# Mutating an antibody Fv against a Novosphingobium plasmid stabilization protein

The starting design was an antibody Fv set against a largely helical surface of a plasmid stabilization protein from an unclassified Novosphingobium. All structures and outcomes here were computed, and no affinity was measured.

Target sequence: MHEVRISRQAQADLEEIQLRSLTEFGAPTTRAFMAGFDDIFARLKMYPLVGRVRPEYGRNVRSCLRAPYLVLYRFEADIVSIQRILHSSRRTEPLGKGEP

Starting Fv: VH: EVQLQESGPSLVKPSQTLSLTCSVTGDSVSLRTWSWIRKFPGNKLEYMGYISHEGDKRYHPSLKSRISITRDTSKNQYYLQLNSVTTEDTATYYCASLFIGVWGAGTTVTVSS VL: DIVLTQSPATLSVTPGDSVSLSCRASQSIEDFLHWYQQKSHESPRLLIKYASERVSGIPSRFSGSGSGTDFTLSINSVETEDFGMYFCQQNYKLPFTFGGGTKLEIK

A model of the two together, with the target as the first chain:
Amino acid sequence: MHEVRISRQAQADLEEIQLRSLTEFGAPTTRAFMAGFDDIFARLKMYPLVGRVRPEYGRNVRSCLRAPYLVLYRFEADIVSIQRILHSSRRTEPLGKGEP
Amino acid sequence: EVQLQESGPSLVKPSQTLSLTCSVTGDSVSLRTWSWIRKFPGNKLEYMGYISHEGDKRYHPSLKSRISITRDTSKNQYYLQLNSVTTEDTATYYCASLFIGVWGAGTTVTVSS
Amino acid sequence: DIVLTQSPATLSVTPGDSVSLSCRASQSIEDFLHWYQQKSHESPRLLIKYASERVSGIPSRFSGSGSGTDFTLSINSVETEDFGMYFCQQNYKLPFTFGGGTKLEIK
């Protein structure tokens, strides 16, 4: 198993998703939806190379889909670093240097 | 570790504007949802409002006409402004994170002539 | 707004007693009810989240139960460090709201 670290920016992305979902769908739906991201992080702990390679987002960037969101991460030095969690309709911009 | 500290005047006159500062350490003010909460004499708590990571703001309906929450990324601070105060605004004011359970120790503000 | 009603307002006990604090919601909030402790001149401290999940580092003498509208915080064998204010908070629906608190004081 590998270590999974959630960057400060990805934590902010998760908070924004939680807030928007709470407002639109209510707390029970939001709790269930946010648990889907934990499932992805658990999967990446076991299988860090399972995500699709995403060179348009930057060096060593991979993705997992939690529709409608894209979980963007890097796997370096045996550590999975969750960089961003973005709505799939959002315009693509390269990630900067990742946060460990 | 995230730490929050309130600062501002302890005494404000009626009809004036109450302005408070929350200084954030251990996290970036631009990367969290931050809130203001106040505790009245008698221990009643009121959730006043928040500013989100992307700058969206939401205020308690009873305060909507006179409250403003803002932030300054360069100082790593966020702010409360409450206009046209009355003695009923006398309370201990807390800054707090919305989702991660971190609060400041609070600052007591008395509104009195 | 969802109203949370806490009872009793004050609970006077001797260290070693076991106590229960009540929080009642004006509508069902499922298990979206959280318990805080606040001692004089301190920041509030989260004890229990989602009605029954003890926060890491909180002593096992604290427990929570309930769902829907009726919730209980139990303290088995109160210790001197436990005296202070306890309040419940709901995050089921914005705006989030708090109960009026229960003061736990030495008899």
């Amino acid at each position: 198993m590998h270590e999974v670290r959630i960057s400060r920016q990805a934590q902010a992305d998760l908070e924004e998703i939680q807030l928007r979902s709470l407002t639109e769908f209510g707390a029970p739906t939001t709790r269930a939806f946010m648990a889907g991201f934990d499932d992805i992080f658990a999967r990446l702990k076991m299988y860090p190379l399972v995500g699709r390679v995403r060179p348009e987002y930057g060096r060593n960037v991979r993705s997992c889909l939690r529709a409608p969101y894209l979980v963007l991460y890097r796997f370096e030095a045996d550590i999975v670093s969750i960089q961003r969690i973005l709505h799939s309709s959002r315009r693509t911009e390269p990630l900067g240097k990742g946060e460990p | 570790e995230v730490q929050l500290q309130e600062s501002g005047p302890s005494l404000v006159k009626p009809s004036q504007t109450l302005s408070l500062t929350c200084s954030v350490t251990g996290d970036s003010v631009s990367l969290r949802t931050w809130s203001w909460i106040r505790k009245f004499p008698g221990n009643k708590l009121e959730y006043m409002g928040y500013i989100s990571h992307e700058g969206d703001k939401r205020y308690h309906p009873s305060l909507k006409s006179r409250i403003s929450i803002t932030r300054d990324t360069s100082k790593n601070q966020y702010y409360l402004q409450l206009n046209s105060v009355t003695t009923e605004d006398t309370a201990t004011y807390y800054c707090a994170s919305l989702f991660i359970g971190v609060w400041g120790a609070g600052t007591t503000v008395t509104v009195s002539s | 707004d969802i109203v949370l009603t806490q009872s009793p307002a004050t609970l006077s006990v001797t260290p070693g007693d076991s106590v229960s604090l009540s929080c009642r919601a004006s509508q069902s909030i499922e298990d979206f009810l959280h318990w805080y402790q606040q001692k004089s001149h301190e920041s509030p401290r989260l004890l229990i989240k989602y009605a029954s999940e003890r926060v890491s580092g909180i002593p096992s003498r604290f427990s929570g139960s309930g769902s829907g509208t009726d919730f209980t915080l139990s303290i088995n064998s109160v210790e001197t460090e436990d005296f202070g204010m306890y309040f419940c908070q709901q995050n089921y629906k914005l705006p989030f709201t708090f109960g009026g608190g229960t003061k736990l004081e030495i008899k």

Numbering runs sequentially along each chain. The prefixes H: and L: mark the binder's heavy and light chains, and unprefixed residues belong to the target.

The heavy chain lay along one helix. H:Leu31 packed against Arg8 and Ala12, H:Arg32 and H:Thr33 bonded to Glu15, and H:Tyr50 and H:Phe99 covered Leu19. H:Glu54 paired with Arg20 but, like H:Asp56, sat near the similarly charged Glu16. On the light chain, L:Leu94 and L:Phe96 met Leu22, L:Phe32 and L:Tyr92 rested on Pro28, and L:Asp31 and L:Glu53 formed salt bridges with Arg31.

Each variant was compared with the parent sequence, meaning the best design up to that point.

## L:F96Y

Applied to this binder, L:F96Y was predicted to be highly detrimental to binding. L:Phe96 had packed against Leu22, and the tyrosine variant could not be placed reliably on the target. The added hydroxyl may have been hard to accommodate in this nonpolar contact.

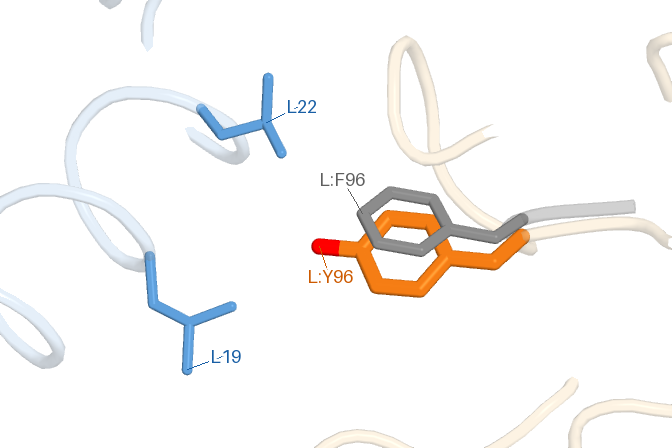
L:F96Y beside Leu19 and Leu22, with the old side chain gray, the new one orange and target residues blue. In every panel, a dashed line is a polar contact in that particular model; a bond that most other predictions lack is treated as absent in the text.

## H:R58G

The H:R58G variant's predicted affinity was roughly maintained, and the parent sequence was kept. H:Arg58 had only grazed Thr23, and glycine made no consistent contact, so there was apparently little to lose. Nearby, H:His53 gained hydrogen bonds to Asp13 and Glu16, while H:Glu54 lost its salt bridge to Arg20.

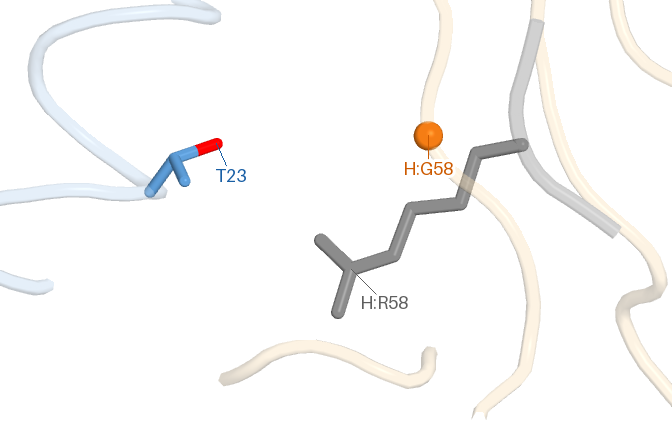
H:R58G with target Thr23.

## L:N91G

After L:N91G, the binder was expected to bind more tightly, and this became the parent sequence. Both asparagine and glycine merely brushed Leu22 and Ala27, so local contacts did not explain the gain. Removing the side chain may have let the Fv settle differently: H:Asp56 gained a salt bridge to Arg20 and H:Arg58 a hydrogen bond to Thr23, although H:Glu54 also came near the acidic Asp13.

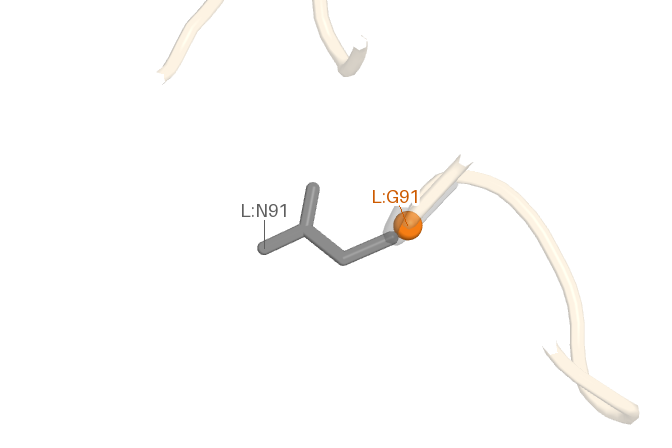
L:N91G, with no target residue close enough to be drawn.

## H:S30N/H:L98F

Two mutations were made, H:S30N/H:L98F, and the predicted outcome was an improvement. Both were carried forward. Position H:30 made no consistent contact with either side chain. H:Leu98 had scarcely reached Leu19, whereas H:Phe98 packed against Leu19 and Leu22. Fuller coverage of this hydrophobic patch was a plausible explanation, though neither mutation was tested alone.

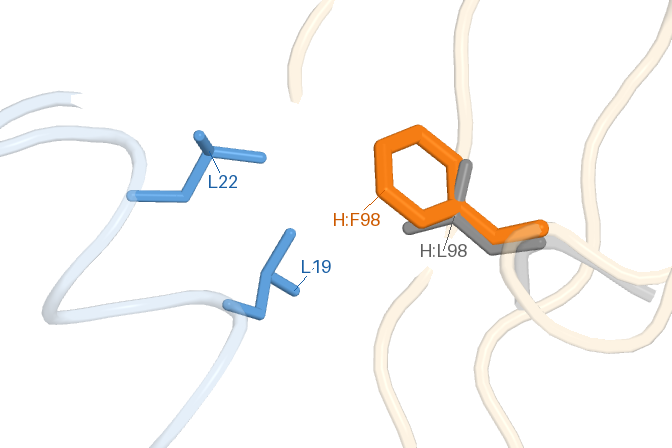
H:L98F beside target Leu19 and Leu22.

## L:Y92L/L:L94V

L:Y92L/L:L94V was predicted to be detrimental and was discarded. Leucine at L:92 still packed on Pro28 but lacked the tyrosine's main-chain hydrogen bond with Ala27. The shorter valine at L:94 held Leu22 but no longer reached Thr23. Either loss could have mattered.

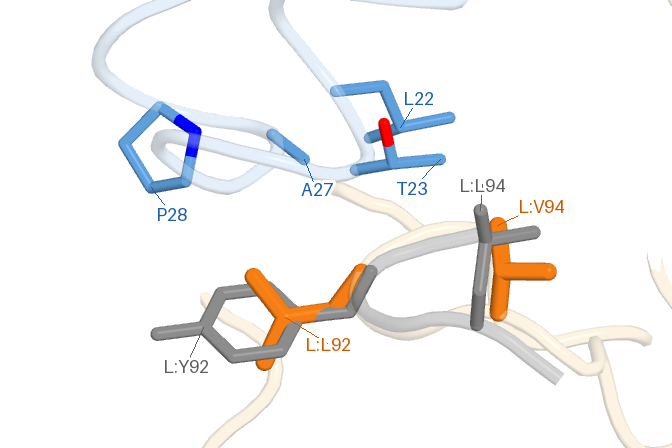
L:Y92L/L:L94V with target Leu22, Thr23, Ala27 and Pro28.

## H:T33N/H:R58Y/L:Y92W

The H:T33N/H:R58Y/L:Y92W variant's computed affinity fell sharply, leaving the parent sequence unchanged. H:Thr33 had held Glu15 by two hydrogen bonds, one involving the backbone; asparagine lost that one while gaining contact with Leu19. H:Tyr58 lost the arginine's packing on Thr23. L:Trp92 covered Ala27 and Pro28 but lacked the main-chain bond to Ala27. The new packing apparently did not offset these losses.

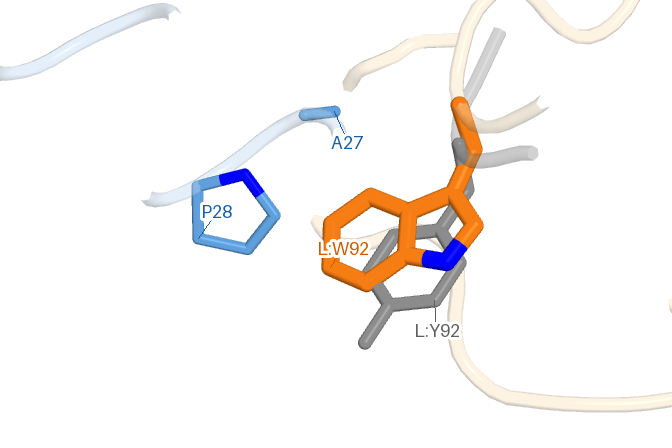
L:Y92W beside target Ala27 and Pro28.

## H:T33E/H:E54D/L:F32Y

After H:T33E/H:E54D/L:F32Y, the binder was expected to bind far more loosely, and the set was dropped. No dependable pose emerged. In the parent, H:Thr33 had bonded to Glu15, H:Glu54 had reached Arg20 and Arg90, and L:Phe32 had covered Ala27, Pro28 and Arg31. A new carboxylate facing Glu15 could have been repulsive, but the other mutations could also have contributed.

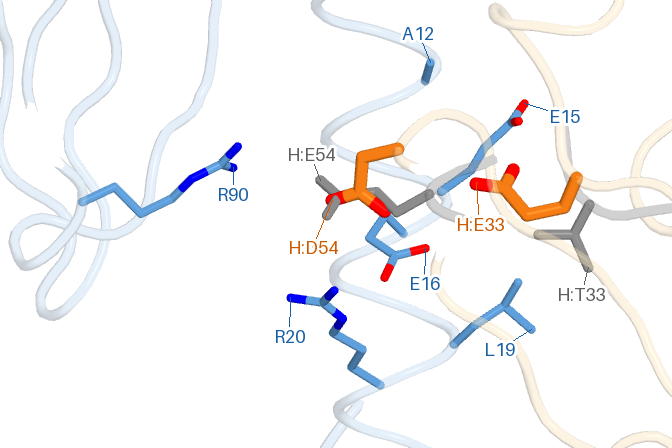
H:T33E/H:E54D with target Glu15, Glu16, Leu19, Arg20 and Arg90.

## H:R32S/H:H53S/H:E54K

With H:R32S/H:H53S/H:E54K, the modelled outcome was better binding, and all three mutations joined the parent sequence. H:Arg32 had by then only skimmed Gln11 and Glu15, whereas serine hydrogen-bonded to Glu15. H:Ser53 kept a hydrogen bond to Glu16 while giving up the histidine's packing.

H:Lys54 still packed on Glu16. It surrendered the salt bridges to Arg20 and Arg90, but also removed a negative charge from beside Asp13 and Glu16. Hydroxyl donors and less negative charge plausibly suited this acidic stretch, although the individual contributions were not separated.

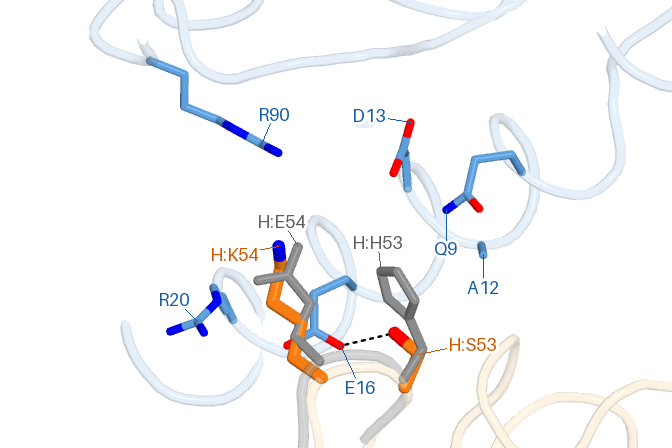
H:H53S/H:E54K with target Ala12, Asp13, Glu16, Arg20 and Arg90.

## H:L31W/L:Y92V/L:L94V

Applied together, H:L31W/L:Y92V/L:L94V were predicted to harm binding and were not kept. H:Trp31 preserved the leucine's contacts with Arg8 and Ala12 and added Gln9. L:Val92 retained both the Ala27 bond and the Pro28 packing. L:Val94 again lost Thr23, though H:Arg58 now packed there. With so much preserved, the contacts offered no clear explanation.

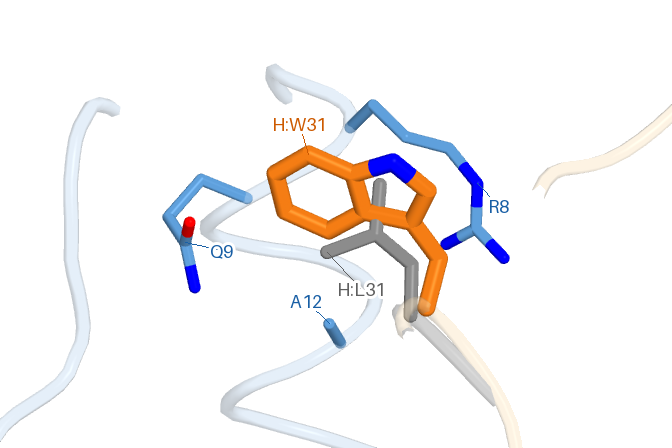
H:L31W beside target Arg8, Gln9 and Ala12.

## H:L31S/H:K54S/H:G101F

The H:L31S/H:K54S/H:G101F variant's predicted affinity decreased greatly, so the parent sequence stood. H:Ser31 lost the leucine's packing on Arg8 and Ala12 and its backbone bond to Arg8. H:Ser54 traded packing on Glu16 for a hydrogen bond, and H:101 made no consistent contact before or after. H:Ser32, H:Thr33 and H:Phe99 each lost a contact with Glu15, suggesting a wider loosening along the helix.

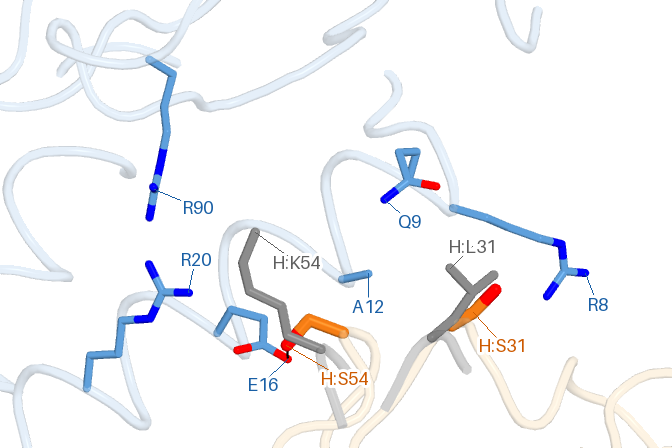
H:L31S/H:K54S with target Arg8, Ala12, Glu16 and Arg20.

## H:T33Y/L:G91Y

After H:T33Y/L:G91Y, much looser binding was expected, and the pair was set aside. The variant had no reliable placement on the target. Tyrosines had replaced the compact threonine bonded to Glu15 and a glycine lying just within reach of Leu22 and Ala27. Crowding at either site was a possible cause.

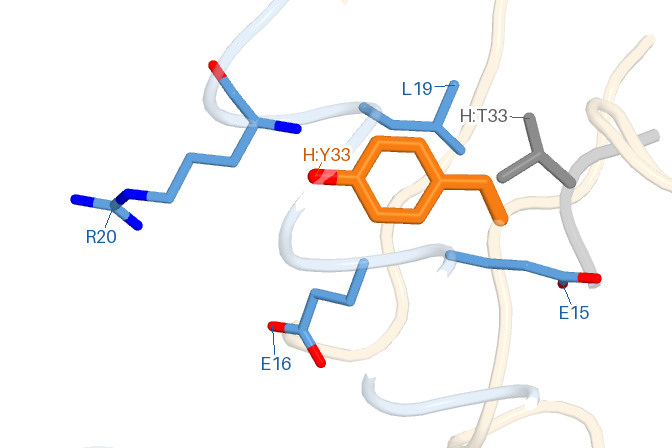
H:T33Y with target Glu15, Glu16, Leu19 and Arg20.

## H:L31S/H:K54S

The pair H:L31S/H:K54S was tried with H:Gly101 intact, and the predicted outcome was a steep decline. H:Ser54 made two hydrogen bonds to Glu16, but H:Ser31 again barely met Arg8 and Ala12, and H:Ser32 lost Glu15. The pair was rejected, and it showed that a large drop did not require H:G101F.

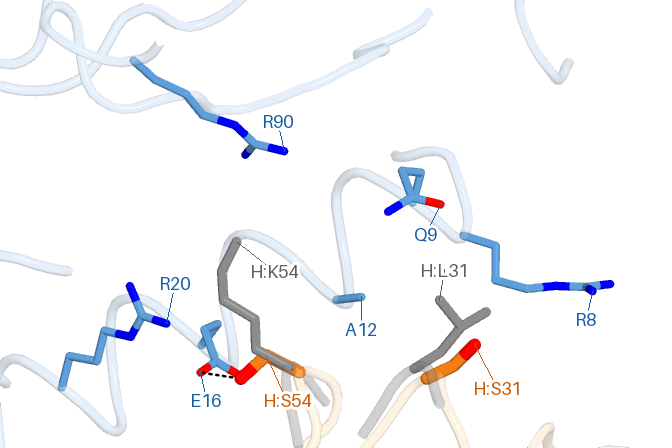
H:L31S/H:K54S with target Arg8, Gln9, Ala12 and Glu16.

## L:F32L

L:F32L was predicted to be detrimental and was not adopted. Leucine kept the phenylalanine's contacts with Ala27 and Pro28 but lost Arg31, which L:Tyr50 picked up. The L:Tyr92 bond with Ala27 also disappeared. A flat aromatic ring probably spanned the proline and arginine better than a branched aliphatic side chain.

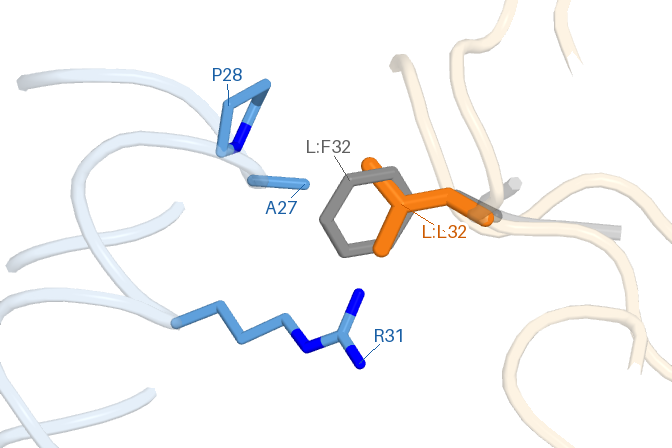
L:F32L beside target Ala27, Pro28 and Arg31.

## H:D56S/H:F98N/L:L94W

The H:D56S/H:F98N/L:L94W variant's modelled affinity dropped greatly, and it was discarded. No trustworthy pose was found. Serine removed a negative charge near Glu16, which might seem helpful. However, asparagine replaced the ring covering Leu19, and bulky tryptophan replaced the leucine against Leu22 and Thr23. Disruption of the hydrophobic patch was a reasonable but unproven explanation.

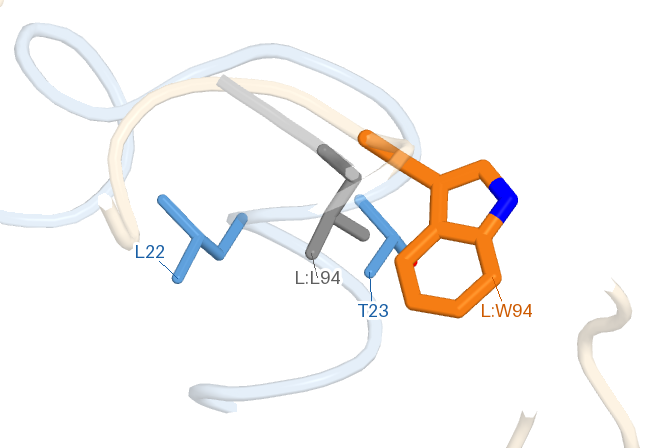
L:L94W beside target Leu22 and Thr23.

## L:E30G

After L:E30G, the binder was expected to bind about as before, and the parent sequence was retained. L:Glu30 had packed on Pro28, while glycine made no lasting contact. The glutamate was probably dispensable because L:Phe32 and L:Tyr92 also covered that proline.

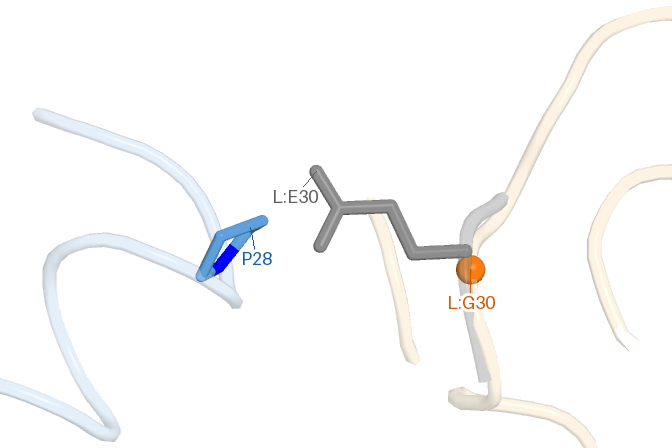
L:E30G with target Pro28.

## L:L94H

A single mutation, L:L94H, was made, and the computed outcome was a large decline, so leucine stayed. Histidine held neither Leu22 nor Thr23. Hydrogen bonds from H:Thr33 to Glu15 and from L:Tyr92 to Ala27 were also lost. A polar ring seemed a poor match for Leu22, and it may have unsettled both chains.

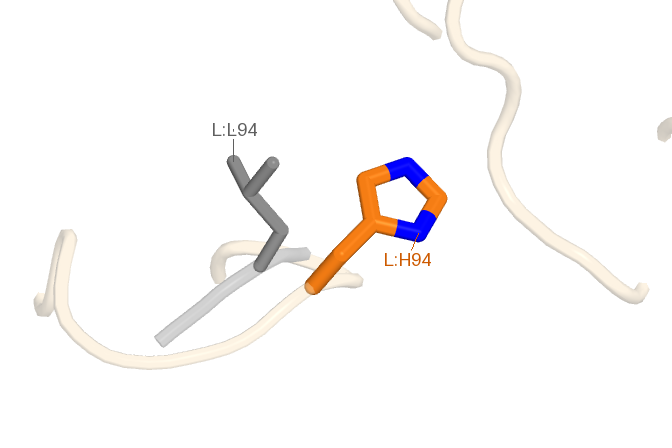
L:L94H, with the old binder laid onto the new pose and no target residue close enough to be drawn.

## H:L31S

Applied alone, H:L31S was predicted to be severely detrimental and was rejected. Serine lost the packing on Arg8 and Ala12 and the backbone bond to Arg8, and the salt bridge between H:Asp27 and Arg8 broke too. Leucine's nonpolar bulk probably anchored this end of the interface. This mutation could by itself account for the earlier drops in variants containing it, leaving the effect of H:K54S unresolved.

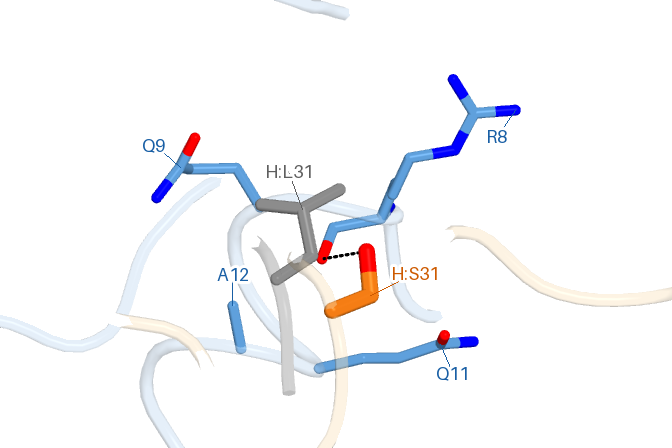
H:L31S with target Arg8, Gln9, Gln11 and Ala12.

## H:S53A

The H:S53A variant's predicted affinity was essentially maintained, and serine was kept. Alanine lost the hydrogen bond to Glu16 and only grazed it, while H:Phe98 gained contact with Leu22. That bond appeared dispensable, perhaps because H:Ser52 also bonded to Glu16.

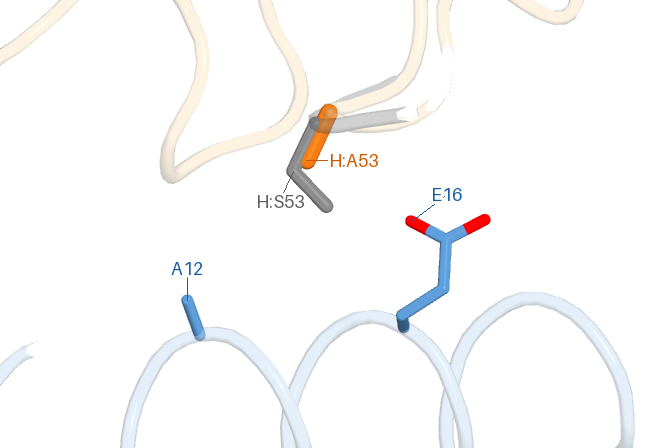
H:S53A with target Ala12 and Glu16.

## The resulting design

The best design carried H:S30N/H:R32S/H:H53S/H:E54K/H:L98F/L:N91G. It was predicted to bind far better than the starting Fv, with a confidently modelled interface.

Final Fv: VH: EVQLQESGPSLVKPSQTLSLTCSVTGDSVNLSTWSWIRKFPGNKLEYMGYISSKGDKRYHPSLKSRISITRDTSKNQYYLQLNSVTTEDTATYYCASFFIGVWGAGTTVTVSS VL: DIVLTQSPATLSVTPGDSVSLSCRASQSIEDFLHWYQQKSHESPRLLIKYASERVSGIPSRFSGSGSGTDFTLSINSVETEDFGMYFCQQGYKLPFTFGGGTKLEIK

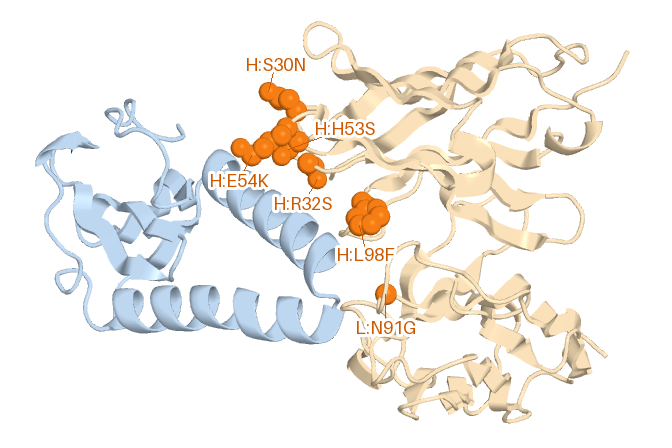
The final complex, with the target pale blue, the binder pale orange and side chains that differ from the start shown as orange spheres.

## What this target wants from a binder

The predictions favored hydrophobic coverage of Leu19 and Leu22, supplied by H:Tyr50, H:Phe98, H:Phe99, L:Leu94 and L:Phe96. Polar substitutions at L:94 or L:96 were strongly disfavored, even a single added hydroxyl at L:96. Beside this patch, glycine was preferred to asparagine at L:91.

At one end, the predictions favored nonpolar bulk at H:31 against Arg8 and Ala12, with H:Asp27 pairing with Arg8. At the other, they favored phenylalanine over leucine at L:32 across Ala27, Pro28 and Arg31, with L:Asp31 pairing with Arg31. Every variant replacing L:Tyr92 or H:Thr33 fared worse, though always alongside other mutations.

Facing Glu15 and Glu16, the favored combination was small hydroxyl side chains at H:32, H:33 and H:52, with lysine at H:54. The side chains of H:Arg58 and L:Glu30 and the hydroxyl of H:Ser53 appeared expendable. Overall, the predictions argued against shrinking H:31 to serine, making the Leu22 contacts polar and, more tentatively, placing extra negative charge or bulk opposite Glu15.